# Designing a minibinder for the amidase XlyA

The target is N-acetylmuramoyl-L-alanine amidase XlyA from Streptomyces, possibly a single domain of it.

Target sequence: MDKTAEFYVVKRGDTLGKIAAMFRVTLDQILEWNPQITDPDVIFPKQRIRVAPPHSHHDDEYEPFPGTDFFQSSVSSPVIEAMGYRLIEEDCSAYAEGPDSQWSEADRKSYAKWQRKLGFSGRDADGTPGPKSWERLHVPAVYE

Starting binder sequence: SGITAKELEELAKNFYKKPPEEQEKIVEEIEEKIKDDPELYKEFLRFWRAYRRGSSVARVLFWKLVKEARKLEKAAQ

All structures, and the effects of all edits, are inferred from computer predictions rather than measured.

1. Is the A12E/R46I version of the binder predicted to bind better than the starting design, our first baseline? No, it is predicted to be a far poorer binder. Binder A12, in helix 1, grazes target E89, while binder R46, in helix 3, hydrogen-bonds to and rests against target T38. The variant has no reliable placement. Glutamate may repel E89, and isoleucine's side chain cannot hydrogen-bond, so either edit could be responsible.

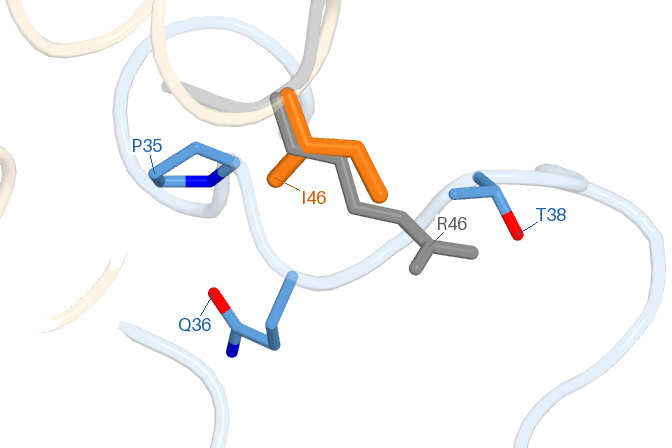
R46I near target P35, Q36 and T38, overlaid on the earlier pose, with the old side chain gray, the new one orange and target residues blue. These views use one predicted model apiece and draw its polar contacts as dashes; the text goes by what most predictions agree on, which may be fewer bonds.

2. True or false: compared with the baseline, G54L changes predicted binding very little. False; predicted binding deteriorates sharply. Binder G54 lies in the loop between helices 3 and 4 and has no lasting target contact, yet with leucine the model finds no convincing complex. The turn may need glycine's backbone freedom, or lack room for a side chain.

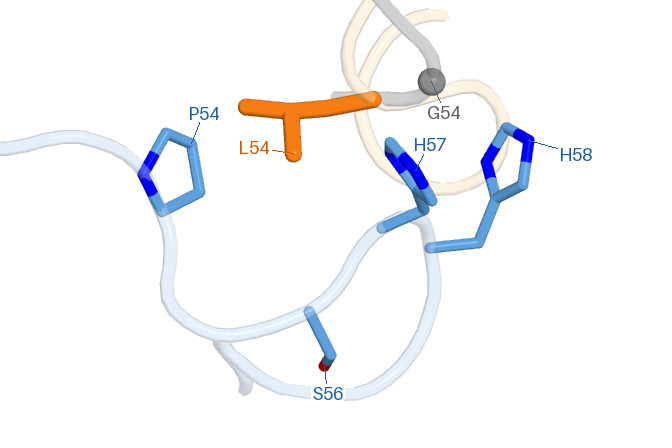
G54L near target P54, S56, H57 and H58, overlaid on the earlier pose.

3. True or false: relative to the baseline, R59M/W63G is expected to favor binding. False; it is expected to disfavor binding strongly. In helix 4, binder R59 forms a salt bridge with target E89 and lies against P140 and the like-charged R86. Binder W63 covers target Y85, I88 and E89 and hydrogen-bonds to E89. The variant cannot be placed with confidence, plausibly because it gives up both a charge pair and a broad aromatic surface.

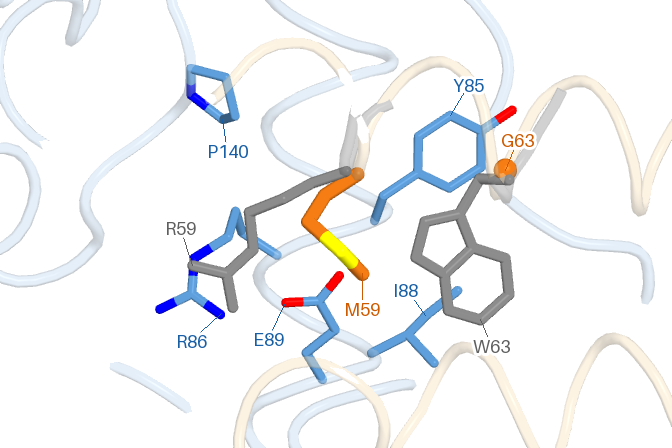
R59M/W63G with target Y85, R86, I88, E89 and P140, overlaid on the earlier pose.

4. Does R53M make a better binder than the baseline in the model? No, the two are predicted to be on par, and the baseline stays. Binder R53, in helix 3, hydrogen-bonds to the backbone of target E32 and leans on E32 and P35. Methionine only brushes target E32 and H58, which suggests that the arginine's contacts contribute little.

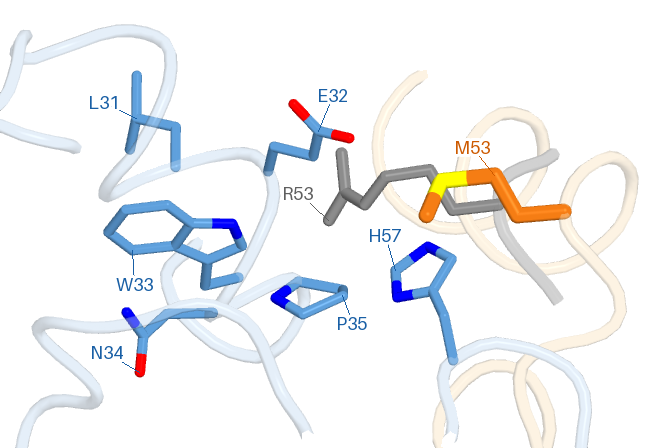
R53M near target L31, E32, W33, N34, P35 and H57.

5. True or false: A12S/K74R leaves predicted binding nearly unchanged. False; predicted binding falls steeply. Binder A12 sits at the edge of target E89, and binder K74, in helix 4, pairs with target E97. Serine is small and arginine keeps the charge, yet no dependable pose emerges. The contacts do not explain so large a loss.

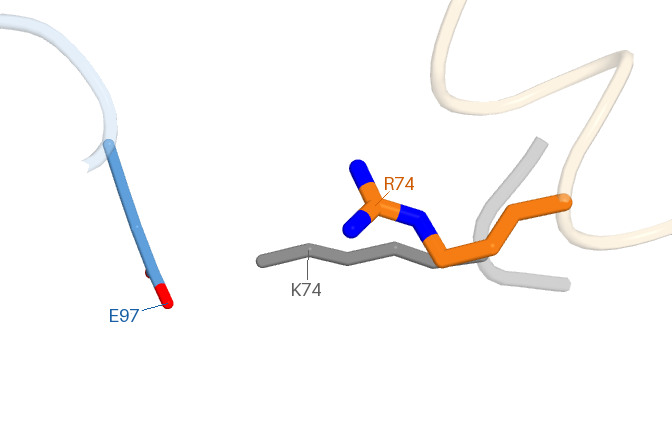
K74R beside target E97.

6. True or false: Y16H/V60I would favor binding, according to the model. False; it is predicted to disfavor binding. In helix 1, binder Y16 has no persistent contact, whereas H16 rests on target E89. In helix 4, I60 touches target A82, Y85 and P140 just as valine does. Binder S56 gains a hydrogen bond to the backbone of target D59, but binder K17 loses its bond to the backbone of target E89. Histidine may disturb that site, or isoleucine may fit less well.

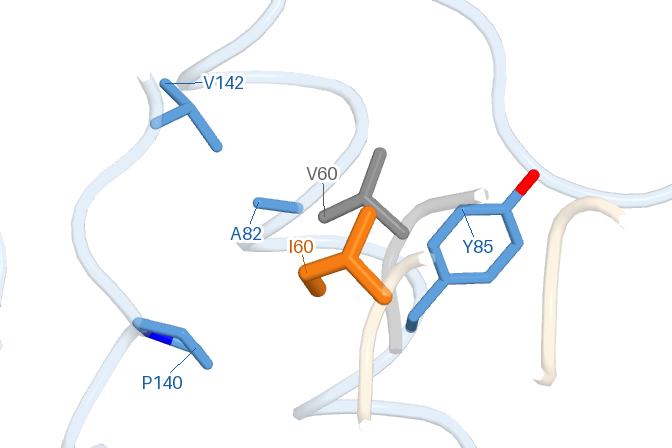
V60I with target A82, Y85, P140 and V142.

7. Is the R59P/V60I variant expected to outperform the baseline? No, it is expected to bind far more poorly. Both binder positions normally lie against target P140, and R59 also pairs with target E89, but now the binding mode is unresolved. Proline removes the charge and tends to distort helices. It is the likelier cause, since variant 6 keeps a pose with I60, though neither edit is tested alone.

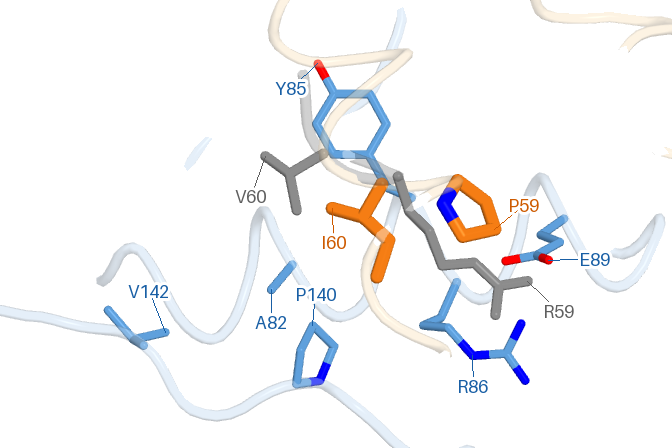
R59P/V60I with target A82, Y85, R86, E89, P140 and V142.

8. True or false: Y16F/S56P makes little difference to computed binding. False; computed binding is much worse. Binder Y16 makes no regular target contact, and binder S56, at the start of helix 4, just reaches target E61 and P140. The variant has no trustworthy pose. The edits remove two hydroxyl groups and stiffen the backbone, but these sparse contacts do not account for the result.

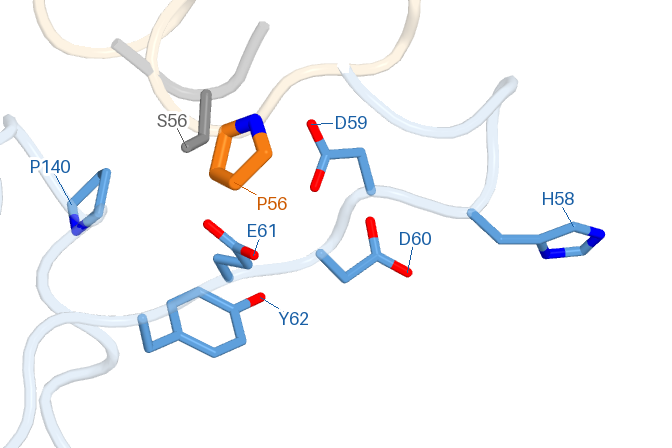
S56P near target H58, D59, D60, E61, Y62 and P140.

9. True or false: relative to the baseline, L45K is predicted to favor binding. True, and it becomes the new baseline. Neither leucine nor lysine at this helix 3 position touches the target consistently. Binder R46 and A50 even stop packing on target T38 and P35, respectively, and binder R53 loses its hydrogen bond to target E32. The contacts do not explain the gain, though added positive charge might suit this acidic target.

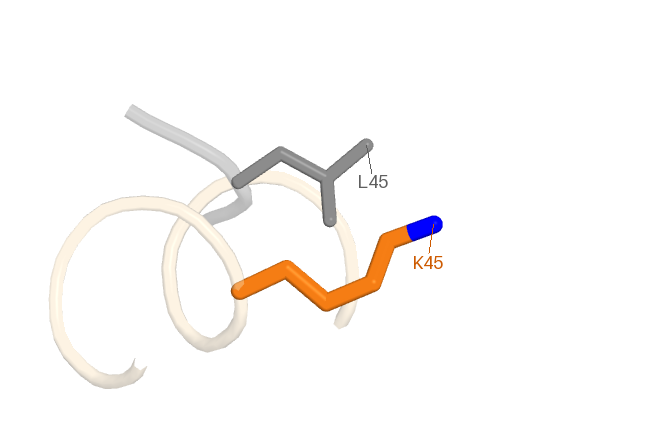
L45K, with no target residue close enough to be drawn.

10. Is the G54Y version predicted to be a better binder than the baseline, which now carries L45K? No, it is predicted to be much poorer. The binder's loop glycine skims target H58 and D59, and with tyrosine the model cannot settle on a pose. As with leucine, a bulky residue probably crowds or strains the turn.

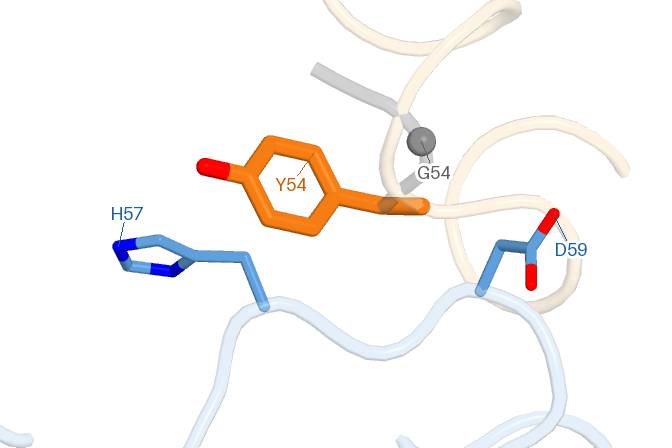
G54Y near target H57 and D59, overlaid on the earlier pose.

11. True or false: K64A has little effect on predicted binding. False; predicted binding deteriorates. Binder K64, in helix 4, forms a salt bridge with target E81. Alanine makes no lasting contact, and binder V60 also comes away from target A82. In this pose, the charge pair appears to help hold helix 4 against the target.

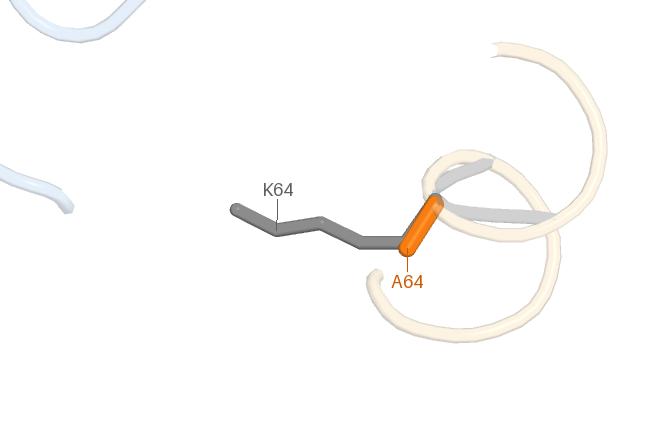
K64A, with the old binder overlaid on the new pose and no target residue close enough to be drawn.

12. True or false: W63Y/K67R is expected to favor binding over the baseline. False; it is expected to disfavor binding heavily. Binder W63 spans target Y85, I88 and E89, hydrogen-bonding to the last, and binder K67 pairs with target E81. Although the edits preserve an aromatic ring and a positive charge, no reliable complex is found. Side-chain shape may matter here, but the two effects cannot be separated.

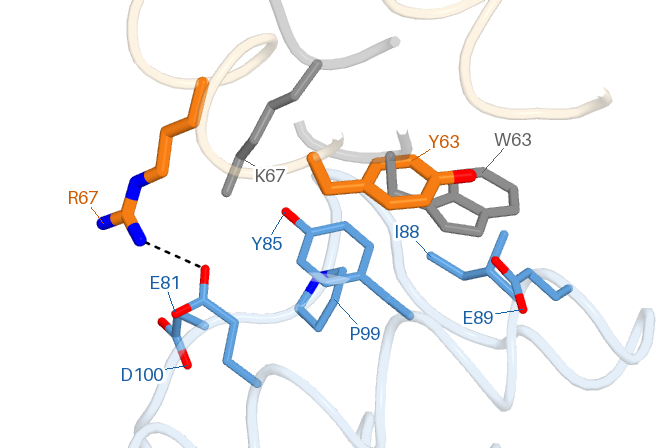
W63Y/K67R with target E81, Y85, I88, E89, P99 and D100.

13. Does the model make S55R/V57F a better binder than the baseline? Yes, it is predicted to be better, and both edits join L45K in the baseline. Binder S55, in the loop, grazes target D59, while R55 has no stable partner. In helix 4, binder V57 hardly reaches target A141, whereas F57 packs against target V142. The larger hydrophobic surface may help, but the pose also shifts, and neither edit can take the credit alone.

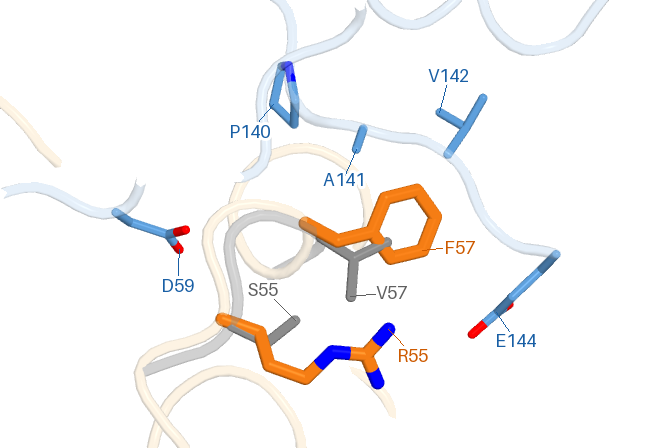
S55R/V57F near target D59, P140, A141, V142 and E144, with the old binder overlaid on the new pose.

14. True or false: compared with the baseline, K13E/R59I scarcely alters predicted binding. False; predicted binding drops sharply. Binder K13, in helix 1, lies against target I88, and binder R59 contacts target R86 and P140 while pairing with E89. The variant's placement is uncertain. Reversing one positive charge and removing another probably suits the acidic surface around E89 poorly.

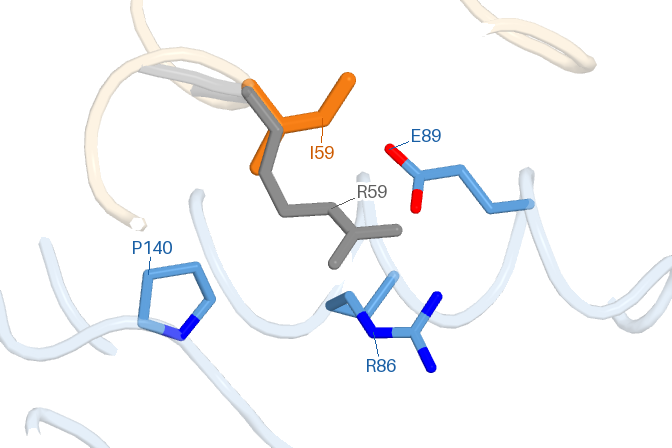
R59I with target R86, E89 and P140, overlaid on the earlier pose.

15. True or false: R46K would favor binding in the model. False; predicted binding is essentially unaffected, so the baseline stays. Binder R46 has no steady partner in this baseline, and neither does lysine. The pose shifts and binder S56 gains packing and a backbone hydrogen bond with target E61, without evident benefit.

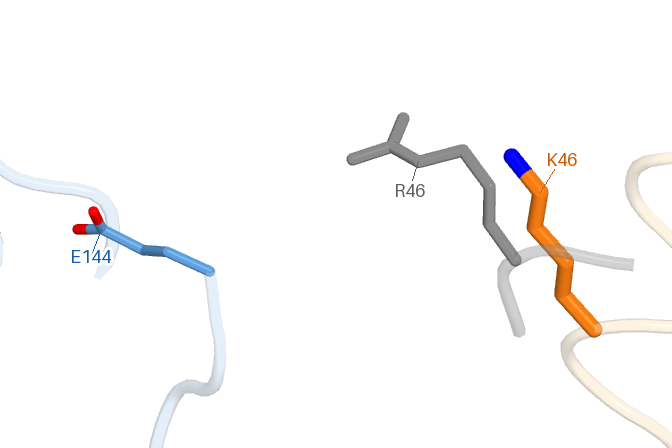
R46K near target E144.

16. Is the S56E version expected to bind better than the baseline? Yes, it is the better binder by prediction, and S56E is carried forward. Binder S56 hydrogen-bonds to the backbone of target E61. E56 instead bonds to E61 through its own backbone and lies against target E61 and Y62. New salt bridges join binder R55 to target E61 and binder K17 to target D91, and binder R49 bonds to the backbone of target I37. These gains seem to outweigh the packing that binder R59 loses on target R86, and binder V60 on target A82 and Y85.

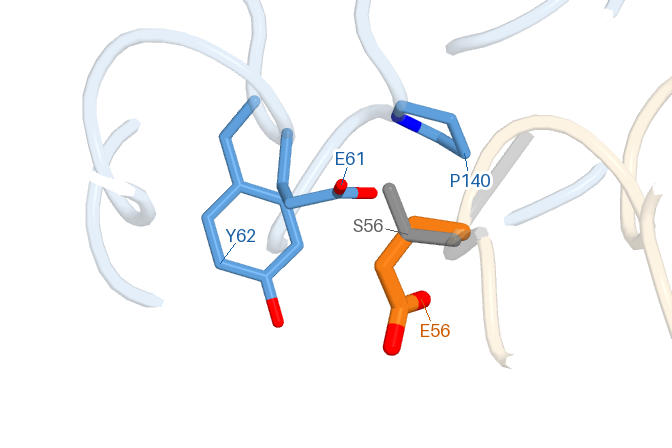
S56E with target E61, Y62 and P140, with the old binder overlaid on the new pose.

17. True or false: on the baseline that now includes E56, R46K changes predicted binding very little. True, and the baseline is kept. Binder R46 now rests on target T38, a contact lysine gives up. Binder R49 also loses its bond to target I37, and binder F57 its packing on target Y143. These contacts appear dispensable here.

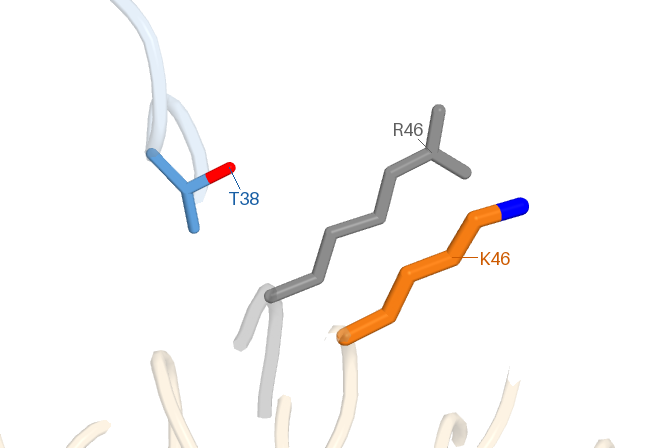
R46K beside target T38.

18. True or false: relative to the baseline, R46K/E56P is predicted to favor binding. False; it is predicted to disfavor binding. Binder K46 again leaves target T38. P56 touches target E61, Y62 and P140, but has no backbone NH to donate to E61. The pose shifts: binder R59, V60 and W63 gain packing on target R86, Y85 and E89, respectively, while the binder loses R55's salt bridge to target E61, R49's bond to target I37 and F57's contact with target Q36. Since R46K alone is neutral, the loss probably comes from replacing glutamate with proline.

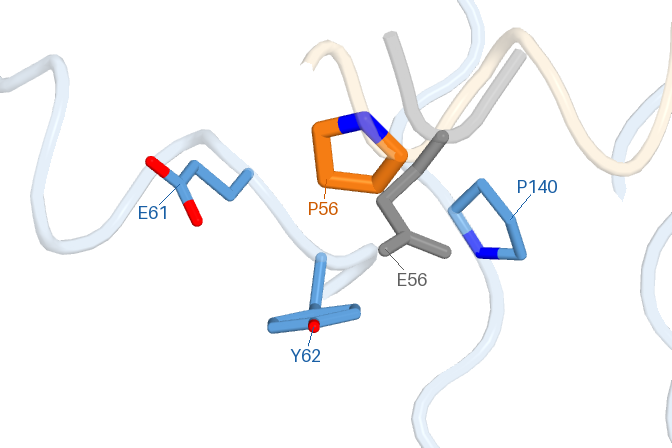
E56P with target E61, Y62 and P140.

19. Is R46K/K64A a better binder than the baseline in the prediction? No, they are predicted to be on par, and the baseline stays. Binder K46 rests on target T38 as arginine does, binder R49 gains a bond to T38's backbone, and binder R59 gains packing on target R86. Unlike in variant 11, binder K64 has no salt bridge to lose, which probably explains why alanine is tolerated.

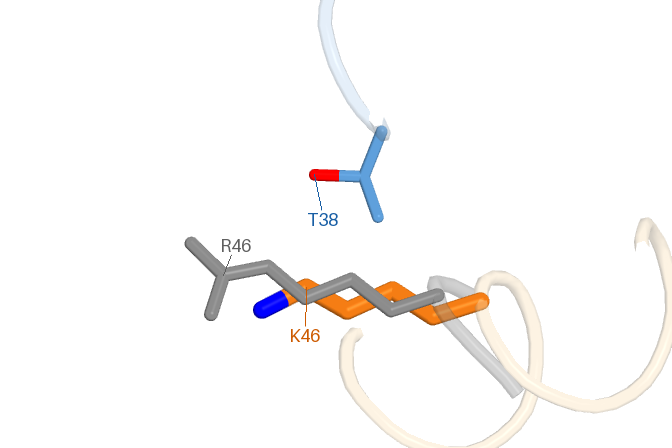
R46K beside target T38.

The best design overall carries L45K/S55R/S56E/V57F. It has a confidently modelled interface and is predicted to bind far better than the starting design.

Final binder sequence: SGITAKELEELAKNFYKKPPEEQEKIVEEIEEKIKDDPELYKEFKRFWRAYRRGREFARVLFWKLVKEARKLEKAAQ

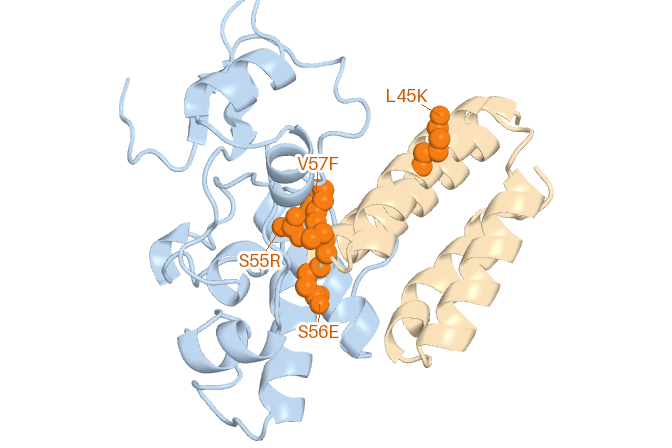
The final complex, with the target pale blue, the binder pale orange and side chains that differ from the start as orange spheres.

The predictions favor a binder that meets this target's acidic residues with positive side chains: K13 and K17 for target D91, R59 for target E89, and K67 for target E81. Among these, the binder's large aromatic W63 covers target Y85 and I88 and hydrogen-bonds to E89, while its compact V60 rests on target P140.

Around the binder's loop, the predictions favor glycine at 54 followed by a long cation, a glutamate and an aromatic ring. R55 pairs with target E61 and hydrogen-bonds to target Y143 and the backbone of E32. E56 lies along target E61 and Y62, with its backbone bonded to E61, and F57 packs against target P35, Q36, V142 and Y143. Binder R49 adds a bond to the backbone of target I37, and lysine is preferred to leucine at 45 despite making no direct contact.

The predictions argue against bulky residues at binder position 54 and proline at 56. They also discourage replacing R59 or W63, although those are only changed alongside other edits. There is more latitude at 46, which accepts lysine, at 53, which accepts methionine in the starting design, and at 64, whose lysine seems to matter only when it reaches target E81.